Mutating an antibody Fv against CutA

The starting design is an antibody Fv modelled against helices and neighbouring loops of CutA, a divalent-cation tolerance protein from a Bacteroidales bacterium. Every structure and binding outcome here comes from computation rather than experiment.

Target sequence: MILAYIISNSAEEAENIATELIEKKLVFSVNIIPDIKSMRRDGDKIVKLKRTIVLAKTKSLLYKEIEAEVKRVQTTGTAIVFSMPLTQLSQDLFDSIQLNTLKA

Starting design: VH: EVQLVESGGGLVKPGGSLKLSCAASGFTFKDYYMSWVRQTPEKRLEWVAMIRPDTGIEYYPDSVKGRFTISRDNAKNTLYLQMSSLRSEDTAMYYCARAQNDAYFAYWGQGTLVTVSS VL: DIQMTQSPASQSASLGESVTITCLASQTIFTMLAWYQQKPGKSPQLLIYAASKLADGVPSRFSGSGSGTKFSFKISSLQAEDFVSYYCQQYEDLPLTFGGGTKLEIK

Co-folded model of the target and the binder:
Amino acid sequence: MILAYIISNSAEEAENIATELIEKKLVFSVNIIPDIKSMRRDGDKIVKLKRTIVLAKTKSLLYKEIEAEVKRVQTTGTAIVFSMPLTQLSQDLFDSIQLNTLKA
Amino acid sequence: EVQLVESGGGLVKPGGSLKLSCAASGFTFKDYYMSWVRQTPEKRLEWVAMIRPDTGIEYYPDSVKGRFTISRDNAKNTLYLQMSSLRSEDTAMYYCARAQNDAYFAYWGQGTLVTVSS
Amino acid sequence: DIQMTQSPASQSASLGESVTITCLASQTIFTMLAWYQQKPGKSPQLLIYAASKLADGVPSRFSGSGSGTKFSFKISSLQAEDFVSYYCQQYEDLPLTFGGGTKLEIK
Repeated sequence: MILAYIISNSAEEAENIATELIEKKLVFSVNIIPDIKSMRRDGDKIVKLKRTIVLAKTKSLLYKEIEAEVKRVQTTGTAIVFSMPLTQLSQDLFDSIQLNTLKA
Repeated sequence: EVQLVESGGGLVKPGGSLKLSCAASGFTFKDYYMSWVRQTPEKRLEWVAMIRPDTGIEYYPDSVKGRFTISRDNAKNTLYLQMSSLRSEDTAMYYCARAQNDAYFAYWGQGTLVTVSS
Repeated sequence: DIQMTQSPASQSASLGESVTITCLASQTIFTMLAWYQQKPGKSPQLLIYAASKLADGVPSRFSGSGSGTKFSFKISSLQAEDFVSYYCQQYEDLPLTFGGGTKLEIK
């Protein structure tokens, strides 16, 4: 069980990604957090960017499929995808993820 | 009835290559995750590779990544495992398996023996 | 990687007895655990999935329980055909991993 962490350059791109992931049953649910101040090193400078985050709850085995779908749907070519393991979740959330995601 | 039949096993020297096949019947092959699982002489079960139904996304443990390639031909209902740079620790019975609802396996073939020896 | 520690490695029992086999996961796998039976010279057969659900056609003398990191597999009223090997497998995350197995022998 994972929280997929997707960083997008715009709220529009993020919503399109989230919609595709949900429609393809690659994730159960998402939260979209707009207007995130992102800071990173670029050579000797610190670059400040506005980003949008998609947080998605799903099964660990779907990660590669999520990564592939994000690469397909992204418009800017700069979307970043990684995941964090869920160590604990309610039985209701576990059941919802199992019911609403792809099965092999 | 679901049937999985492996072939292509044999004796090979270290550094050699083999291609295993698994003929599938009795189900809609293109709709299922397919996997290779091996059993060592010590009777340990080890997952080796898995392939997605539609996109052909491939999954490997680190022990075989870069040396083994899983593939499928949905028109022929056949699963493949291309093995290269074989090592003595790759000696095992190789099973073809179908995933059921998640990555657990309700159907297994009879296996094909791969022996890697000098 | 999620390590599955299965115990005991072997166990002797008599017909009609009950036995319990344990698998410990190195991190939570929730209920994403399967149990397999393997007869000599045969491939594994699925007995239990989702920690406690019997696969189709599996006798009710087989049962599983547990969640998180500790799982138990029980055979009640042992039959002659039950004296074979058993394996657990987690499917929460990649790589998929199996327990080391338990060989059940007739006393």

Binder residues carry H: or L: for the heavy or light chain, and unprefixed residues belong to the target. Numbering runs sequentially along each chain rather than following an antibody scheme.

On the heavy side, H:Y33 hydrogen-bonds to helical E65, and H:R52 forms a salt bridge with it. H:I57 lies across K64 and E65, while H:Y59 and the backbone of H:E58 also meet K64. In CDR-H3, H:N101 shares a backbone hydrogen bond with A104, and H:D102 engages K59 and Q98. On the light side, L:F30 rests against M1, T87, L89 and F94, flanked by L:T28 and L:M32, while CDR-L3 covers M1, S60 and L61.

Each design is made from, and compared with, the best one so far, called the parent.

1. Introduced together into the starting design, H:I57V, H:Y59I and L:F30M produce a large loss in predicted binding. The two CDR-H2 side chains against K64 become smaller, and CDR-L1 loses the ring that meets M1, L89 and F94. Poorer packing is plausible, but the complex cannot be modelled reliably and no single mutation can be blamed. The parent stays.

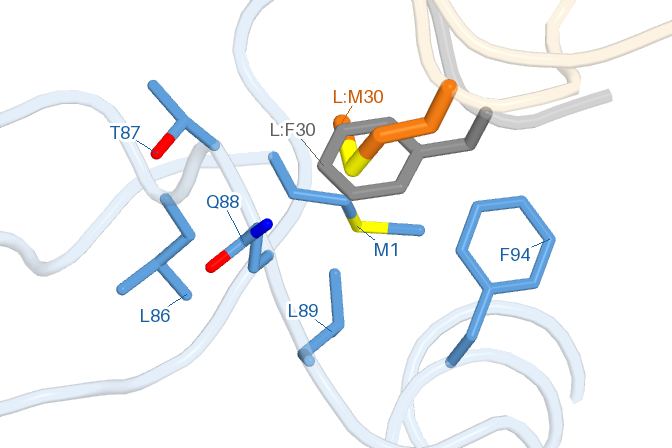
L:F30M beside M1, T87, L89 and F94, with the old side chain in gray, the new one in orange and target residues in blue. In every panel, a dashed line is a polar contact in that particular model; only those that persist from model to model count as bonds in the text.

2. With H:A99E, H:N101G and H:A103G, predicted affinity shows no real departure from the parent. These CDR-H3 mutations leave H:E99 only grazing A104 and H:G103 only grazing L61, as the alanines do. H:G101 loses the backbone bond to A104, perhaps offset by H:Y32 settling against A104 and H:Y59 hydrogen-bonding to E65. The mutations are not kept.

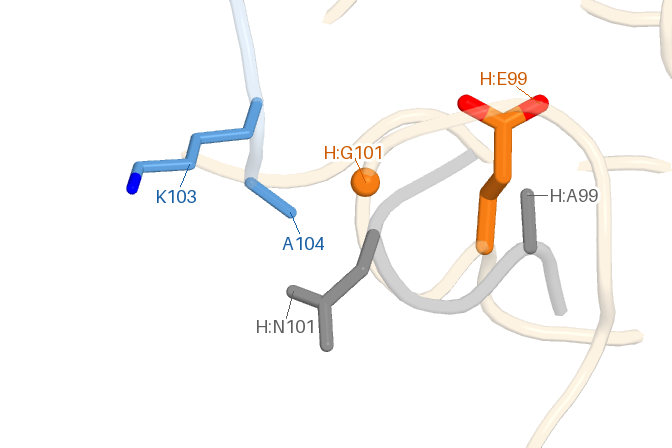
H:N101G and H:A99E beside K103 and A104.

3. Computed affinity after H:Y59F stands about level with that of the parent. Phenylalanine lies against K64 just as tyrosine does, and elsewhere L:F30 picks up L86. The hydroxyl seems to contribute little in this background, and the parent retains its tyrosine.

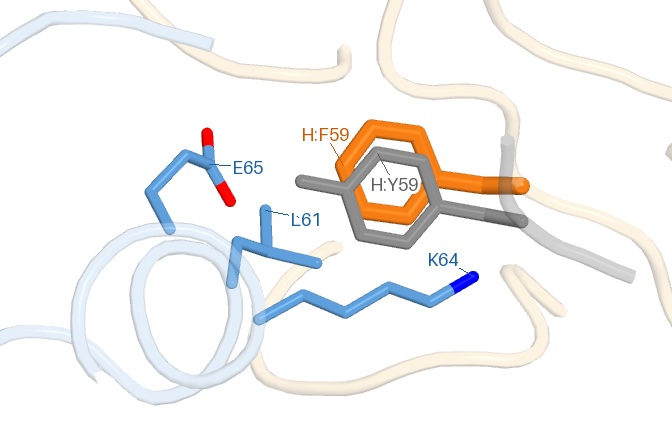
H:Y59F with L61, K64 and E65.

4. L:F30N is expected to leave the binder far less able to bind, and is dropped. No dependable pose emerges. A small polar amide is probably a poor substitute for an aromatic ring against the hydrophobic side chains of M1, L89 and F94.

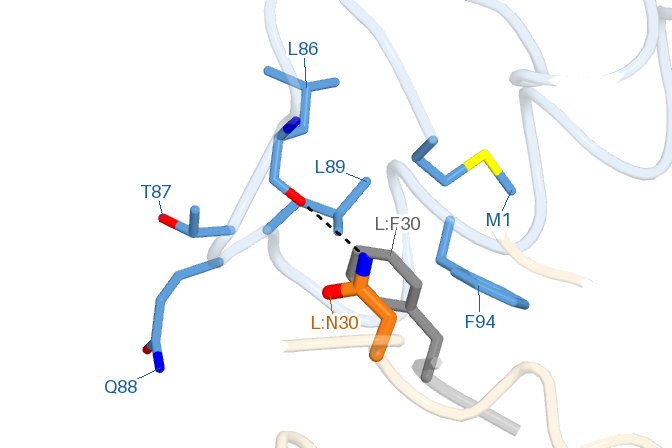
L:F30N with M1, L86 to L89, and F94.

5. With H:Y59V, H:N101I and L:D93I, modelled binding gets worse. H:I101 contacts L62, L102 and K103, its backbone bond moving from A104 to K103, and L:I93 still meets S60. Meanwhile H:V59 scarcely reaches K64, H:I57 leaves E65, and H:E58 loses its backbone bond to K64. The loosening of CDR-H2 may outweigh the new CDR-H3 contacts, though the mutations cannot be separated here. The parent stays.

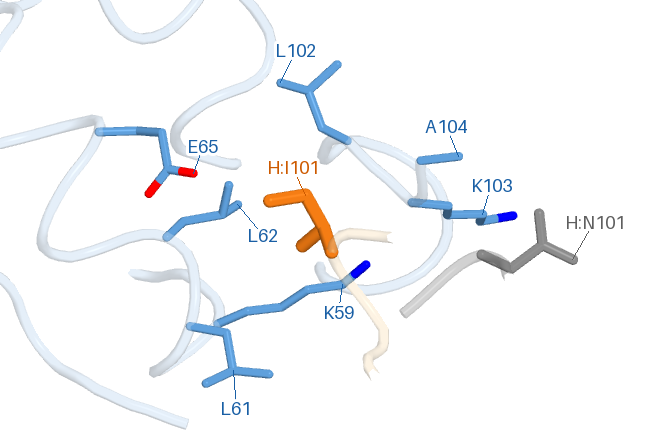
H:N101I near L62, L102, K103 and A104, with the old binder laid onto the new pose.

6. In this binder, H:N101D boosts predicted binding. The residue gives up its backbone bond to A104 and lies against K103, where a carboxylate plausibly complements the lysine's positive charge. H:Y33 also gains contact with K103, H:Y59 hydrogen-bonds to E65, and L:F30 reaches L86. This design becomes the parent.

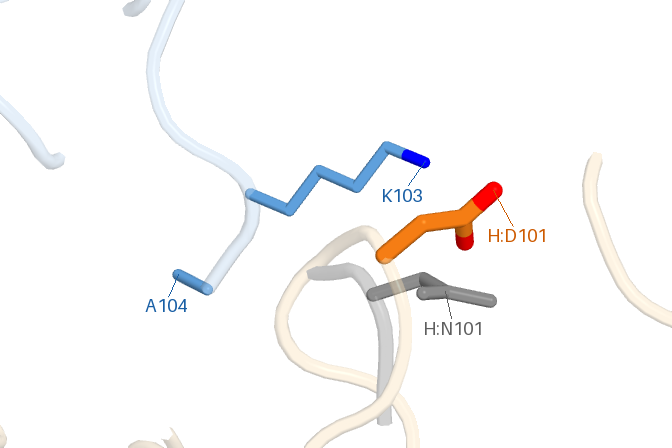
H:N101D beside K103 and A104.

7. Introduced into the new parent, H:I57L, L:Y91H and L:E92D produce a large loss in computed binding. In the parent, H:I57 spans K64 and E65, L:Y91 only brushes L61, and L:E92 hydrogen-bonds to S60 and the M1 backbone. A shorter aspartate might not reach those partners, but without a trustworthy pose the cause remains open. None is kept.

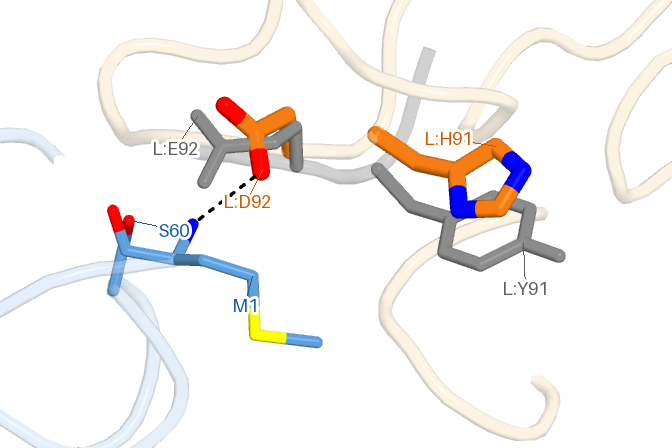
L:E92D and L:Y91H with M1 and S60.

8. For H:D101V, predicted affinity declines from the parent. Like isoleucine in design 5, valine meets L62, L102 and K103 and forms a backbone bond with K103. However, the charge is gone, H:D102 loses its bond to Q98, H:Y33 leaves K103, and L:F30 leaves L86. Extra hydrophobic contact here apparently does not repay those losses, so aspartate stays.

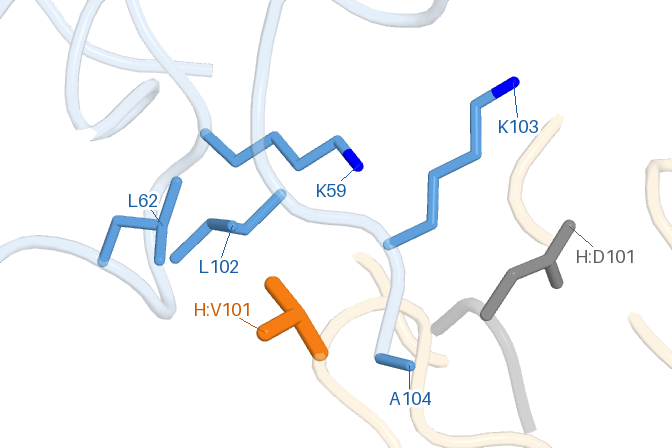
H:D101V near L62, L102 and K103, with the old binder laid onto the new pose.

9. Modelled affinity after L:F30K stands far below that of the parent. The phenylalanine, which is retained, contacts M1, F94 and the loop from L86 to L89, whereas the lysine variant cannot be placed with confidence. Losing the ring and bringing a charge onto this largely hydrophobic patch are both likely to be costly.

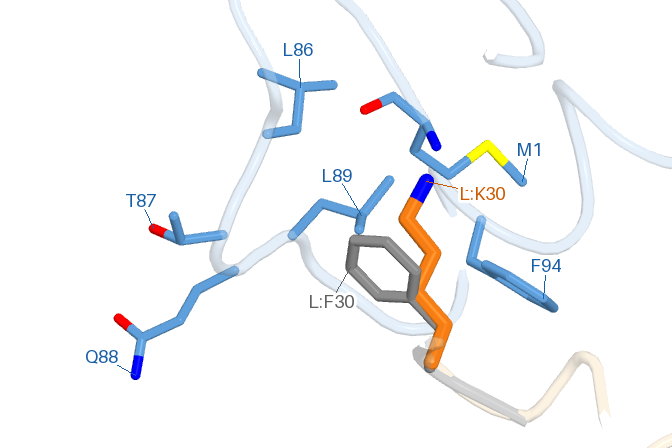
L:F30K near M1, L86, L89 and F94, with the variant laid onto the earlier design's pose.

10. L:E92Q is predicted to leave the binder less able to bind. Glutamine preserves the hydrogen bonds to S60 and the M1 backbone, and also bonds to S60 through its own backbone, while H:Y33 loses contact with K103. The local contacts do not explain the decline, although the missing negative charge may matter. Glutamate stays.

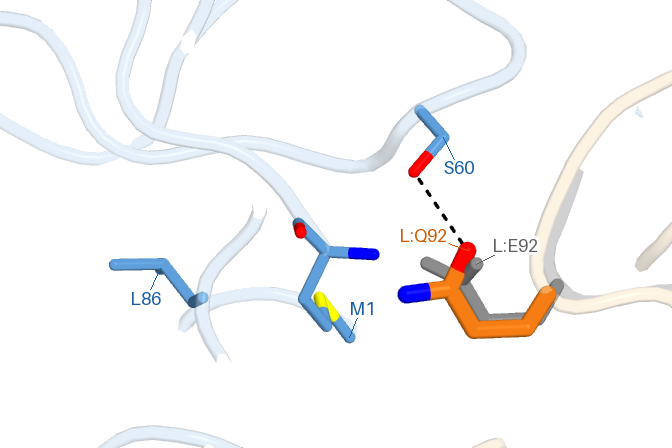
L:E92Q with M1, S60 and L86.

11. When it comes to H:D102Y, computed binding gets worse. Aspartate makes a salt bridge with K59, a hydrogen bond to Q98 and, in this parent, a backbone bond with A104. Tyrosine loses these, instead lying against K59 and L61 and bonding to the L61 backbone. The ring seems a poor exchange for the charge pair and is not kept.

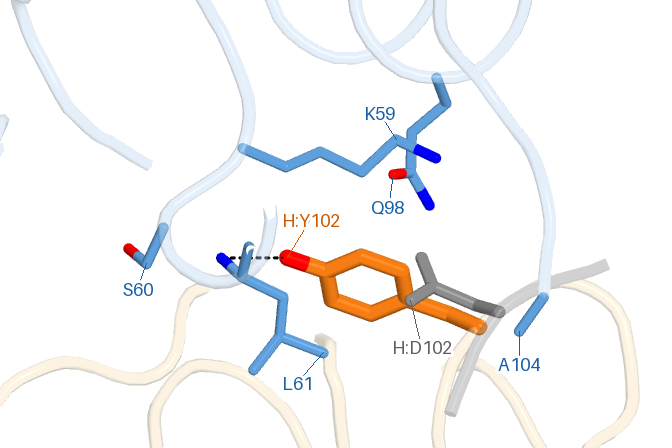
H:D102Y among K59, L61, Q98 and A104.

12. L:D93L reduces predicted binding. Aspartate rests against S60, which leucine hardly touches, and a backbone bond gained between H:D101 and A104 does not rescue the design. A hydrophobic side chain probably finds little to bury against beside this serine. The parent is unchanged.

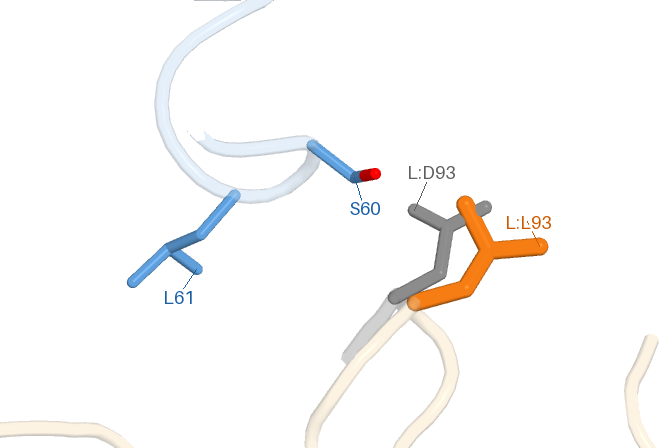
L:D93L beside S60 and L61.

13. Introduced together, H:Y33W, H:I57D and H:E58D produce a loss in modelled binding. H:W33 stays against A104 and bonds to the K103 backbone, but lacks the tyrosine's hydrogen bond to E65. H:D57 gives up the packing on K64 and E65 and brings a like charge close to E65, while H:D58 preserves the backbone bond to K64. Poorer surroundings for E65 are a reasonable explanation, though no mutation is isolated. All are dropped.

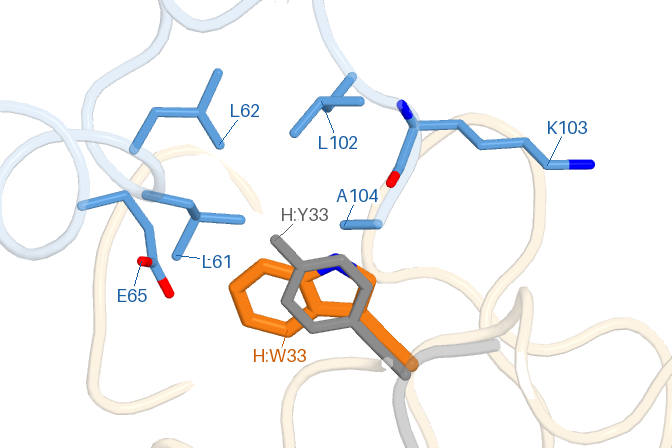
H:Y33W with E65, K103, A104 and their neighbours.

14. With H:D102S, expected affinity declines from the parent. Serine only skims K59 and L61, losing the salt bridge and the bonds to Q98 and A104, and H:Y33 slips off K103. A short neutral hydroxyl apparently cannot stand in for the carboxylate, so aspartate remains.

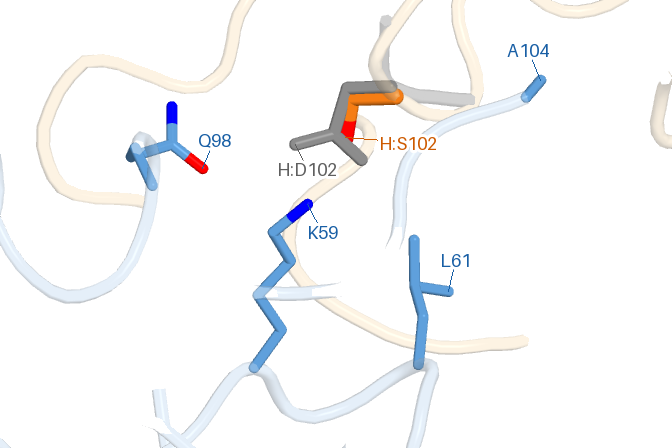
H:D102S with K59, L61, Q98 and A104.

15. Predicted affinity after H:I57K stands far below that of the parent, and no reliable complex is obtained. Lysine might look a good partner for E65, but it would also sit beside K64. Isoleucine, which stays, may suit this spot because it can lie on the aliphatic stems of both residues without repelling either.

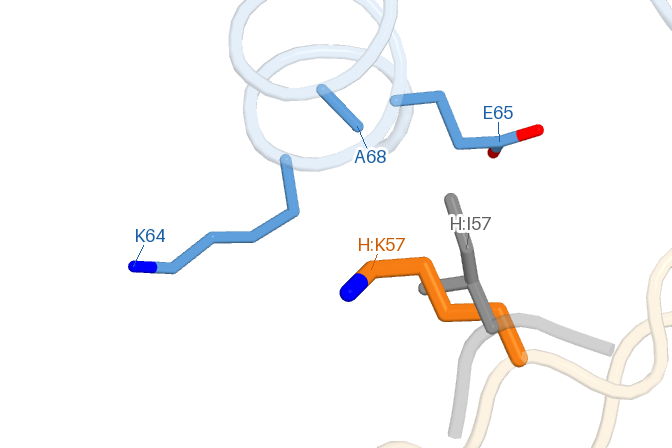
H:I57K beside K64, E65 and A68.

16. H:D102G is expected to leave the binder less able to bind, and is set aside. Glycine makes only glancing contact with L61 and A104, the interactions with K59 and Q98 disappear, and H:Y33 again leaves K103. As with tyrosine and serine, the missing carboxylate is the likely cause.

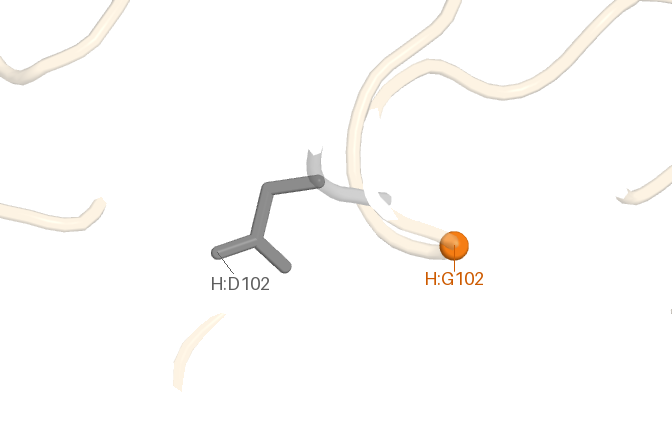
H:D102G with the old binder laid onto the new pose and no target residue close enough to be drawn.

17. With H:R52N, H:A99N and L:D93S, computed binding gets better. H:N52 stays against E65, replacing the salt bridge with a hydrogen bond. H:N99 packs against A104 and bonds to its backbone, where alanine hardly reaches, and L:S93 only brushes S60 and L61. The added hold on A104 is an attractive explanation, but the gain belongs to the set, which is carried forward as the parent.

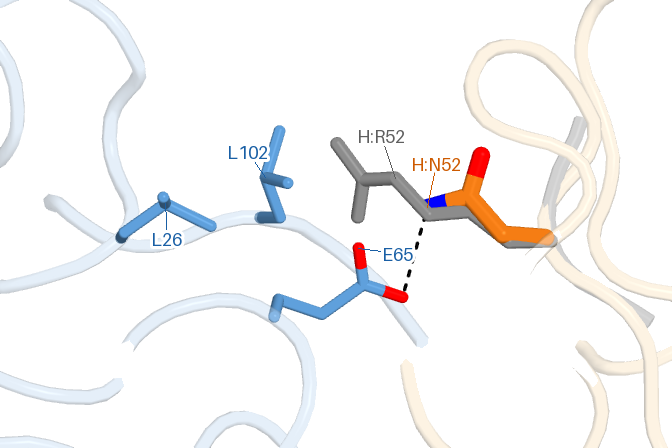
H:R52N with L26, E65 and L102.

18. In this binder, L:L94E boosts predicted binding. Leucine lies against L61, whereas glutamate forms a salt bridge with K64. L61 remains engaged, since L:L96 now rests on it and H:Y59 bonds to its backbone. H:Y59 loses its packing against E65, and L:E92 loses a bond from its backbone to S60. The design seems to gain a charge pair without leaving L61 bare, and the mutation is kept.

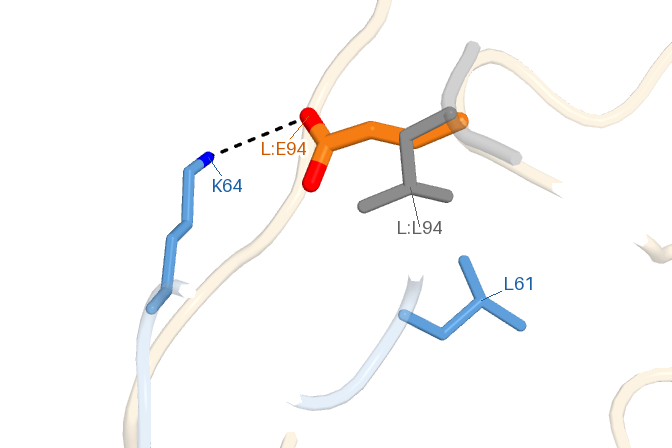
L:L94E beside L61 and K64.

The best design overall is design 18, which carries H:R52N, H:A99N, H:N101D, L:D93S and L:L94E. It is predicted to bind far better than the start, and its interface is modelled with confidence.

Final design: VH: EVQLVESGGGLVKPGGSLKLSCAASGFTFKDYYMSWVRQTPEKRLEWVAMINPDTGIEYYPDSVKGRFTISRDNAKNTLYLQMSSLRSEDTAMYYCARNQDDAYFAYWGQGTLVTVSS VL: DIQMTQSPASQSASLGESVTITCLASQTIFTMLAWYQQKPGKSPQLLIYAASKLADGVPSRFSGSGSGTKFSFKISSLQAEDFVSYYCQQYESEPLTFGGGTKLEIK

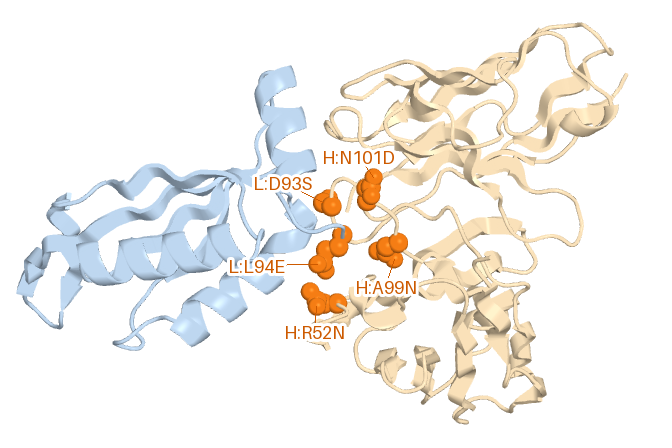
The whole final complex, with the target in pale blue, the binder in pale orange and side chains that differ from the start as orange spheres.

Against this target, the predictions favor a hydrophobic anchor combined with well-placed acids. The anchor is the aromatic ring of L:F30, against M1, L86, T87, L89 and F94. The acids form salt bridges with the target's lysines in the final model: H:D102 with K59, H:D101 with K103, and L:E94 with K64. Glutamate is also preferred to glutamine at L:92, beside M1 and S60.

Around E65, neutral hydrogen-bond donors appear sufficient, namely H:Y33, H:N52, H:T55 and H:Y59, with the uncharged H:I57 lying across K64 and E65. H:N99 supplies a polar partner for the A104 backbone, although its benefit is seen only in combination with H:N52 and L:S93.

The predictions argue against polar or charged replacements for L:F30, lysine at H:57, and probably an acid there too, so close to E65. Even valine and leucine at H:57 appear only in combinations predicted to bind far worse. Also disfavored are removing the carboxylate at H:102 and placing branched hydrophobic side chains at H:101 or L:93. Beside this target's lysines, matching the charge seems to count for more than adding nonpolar contact.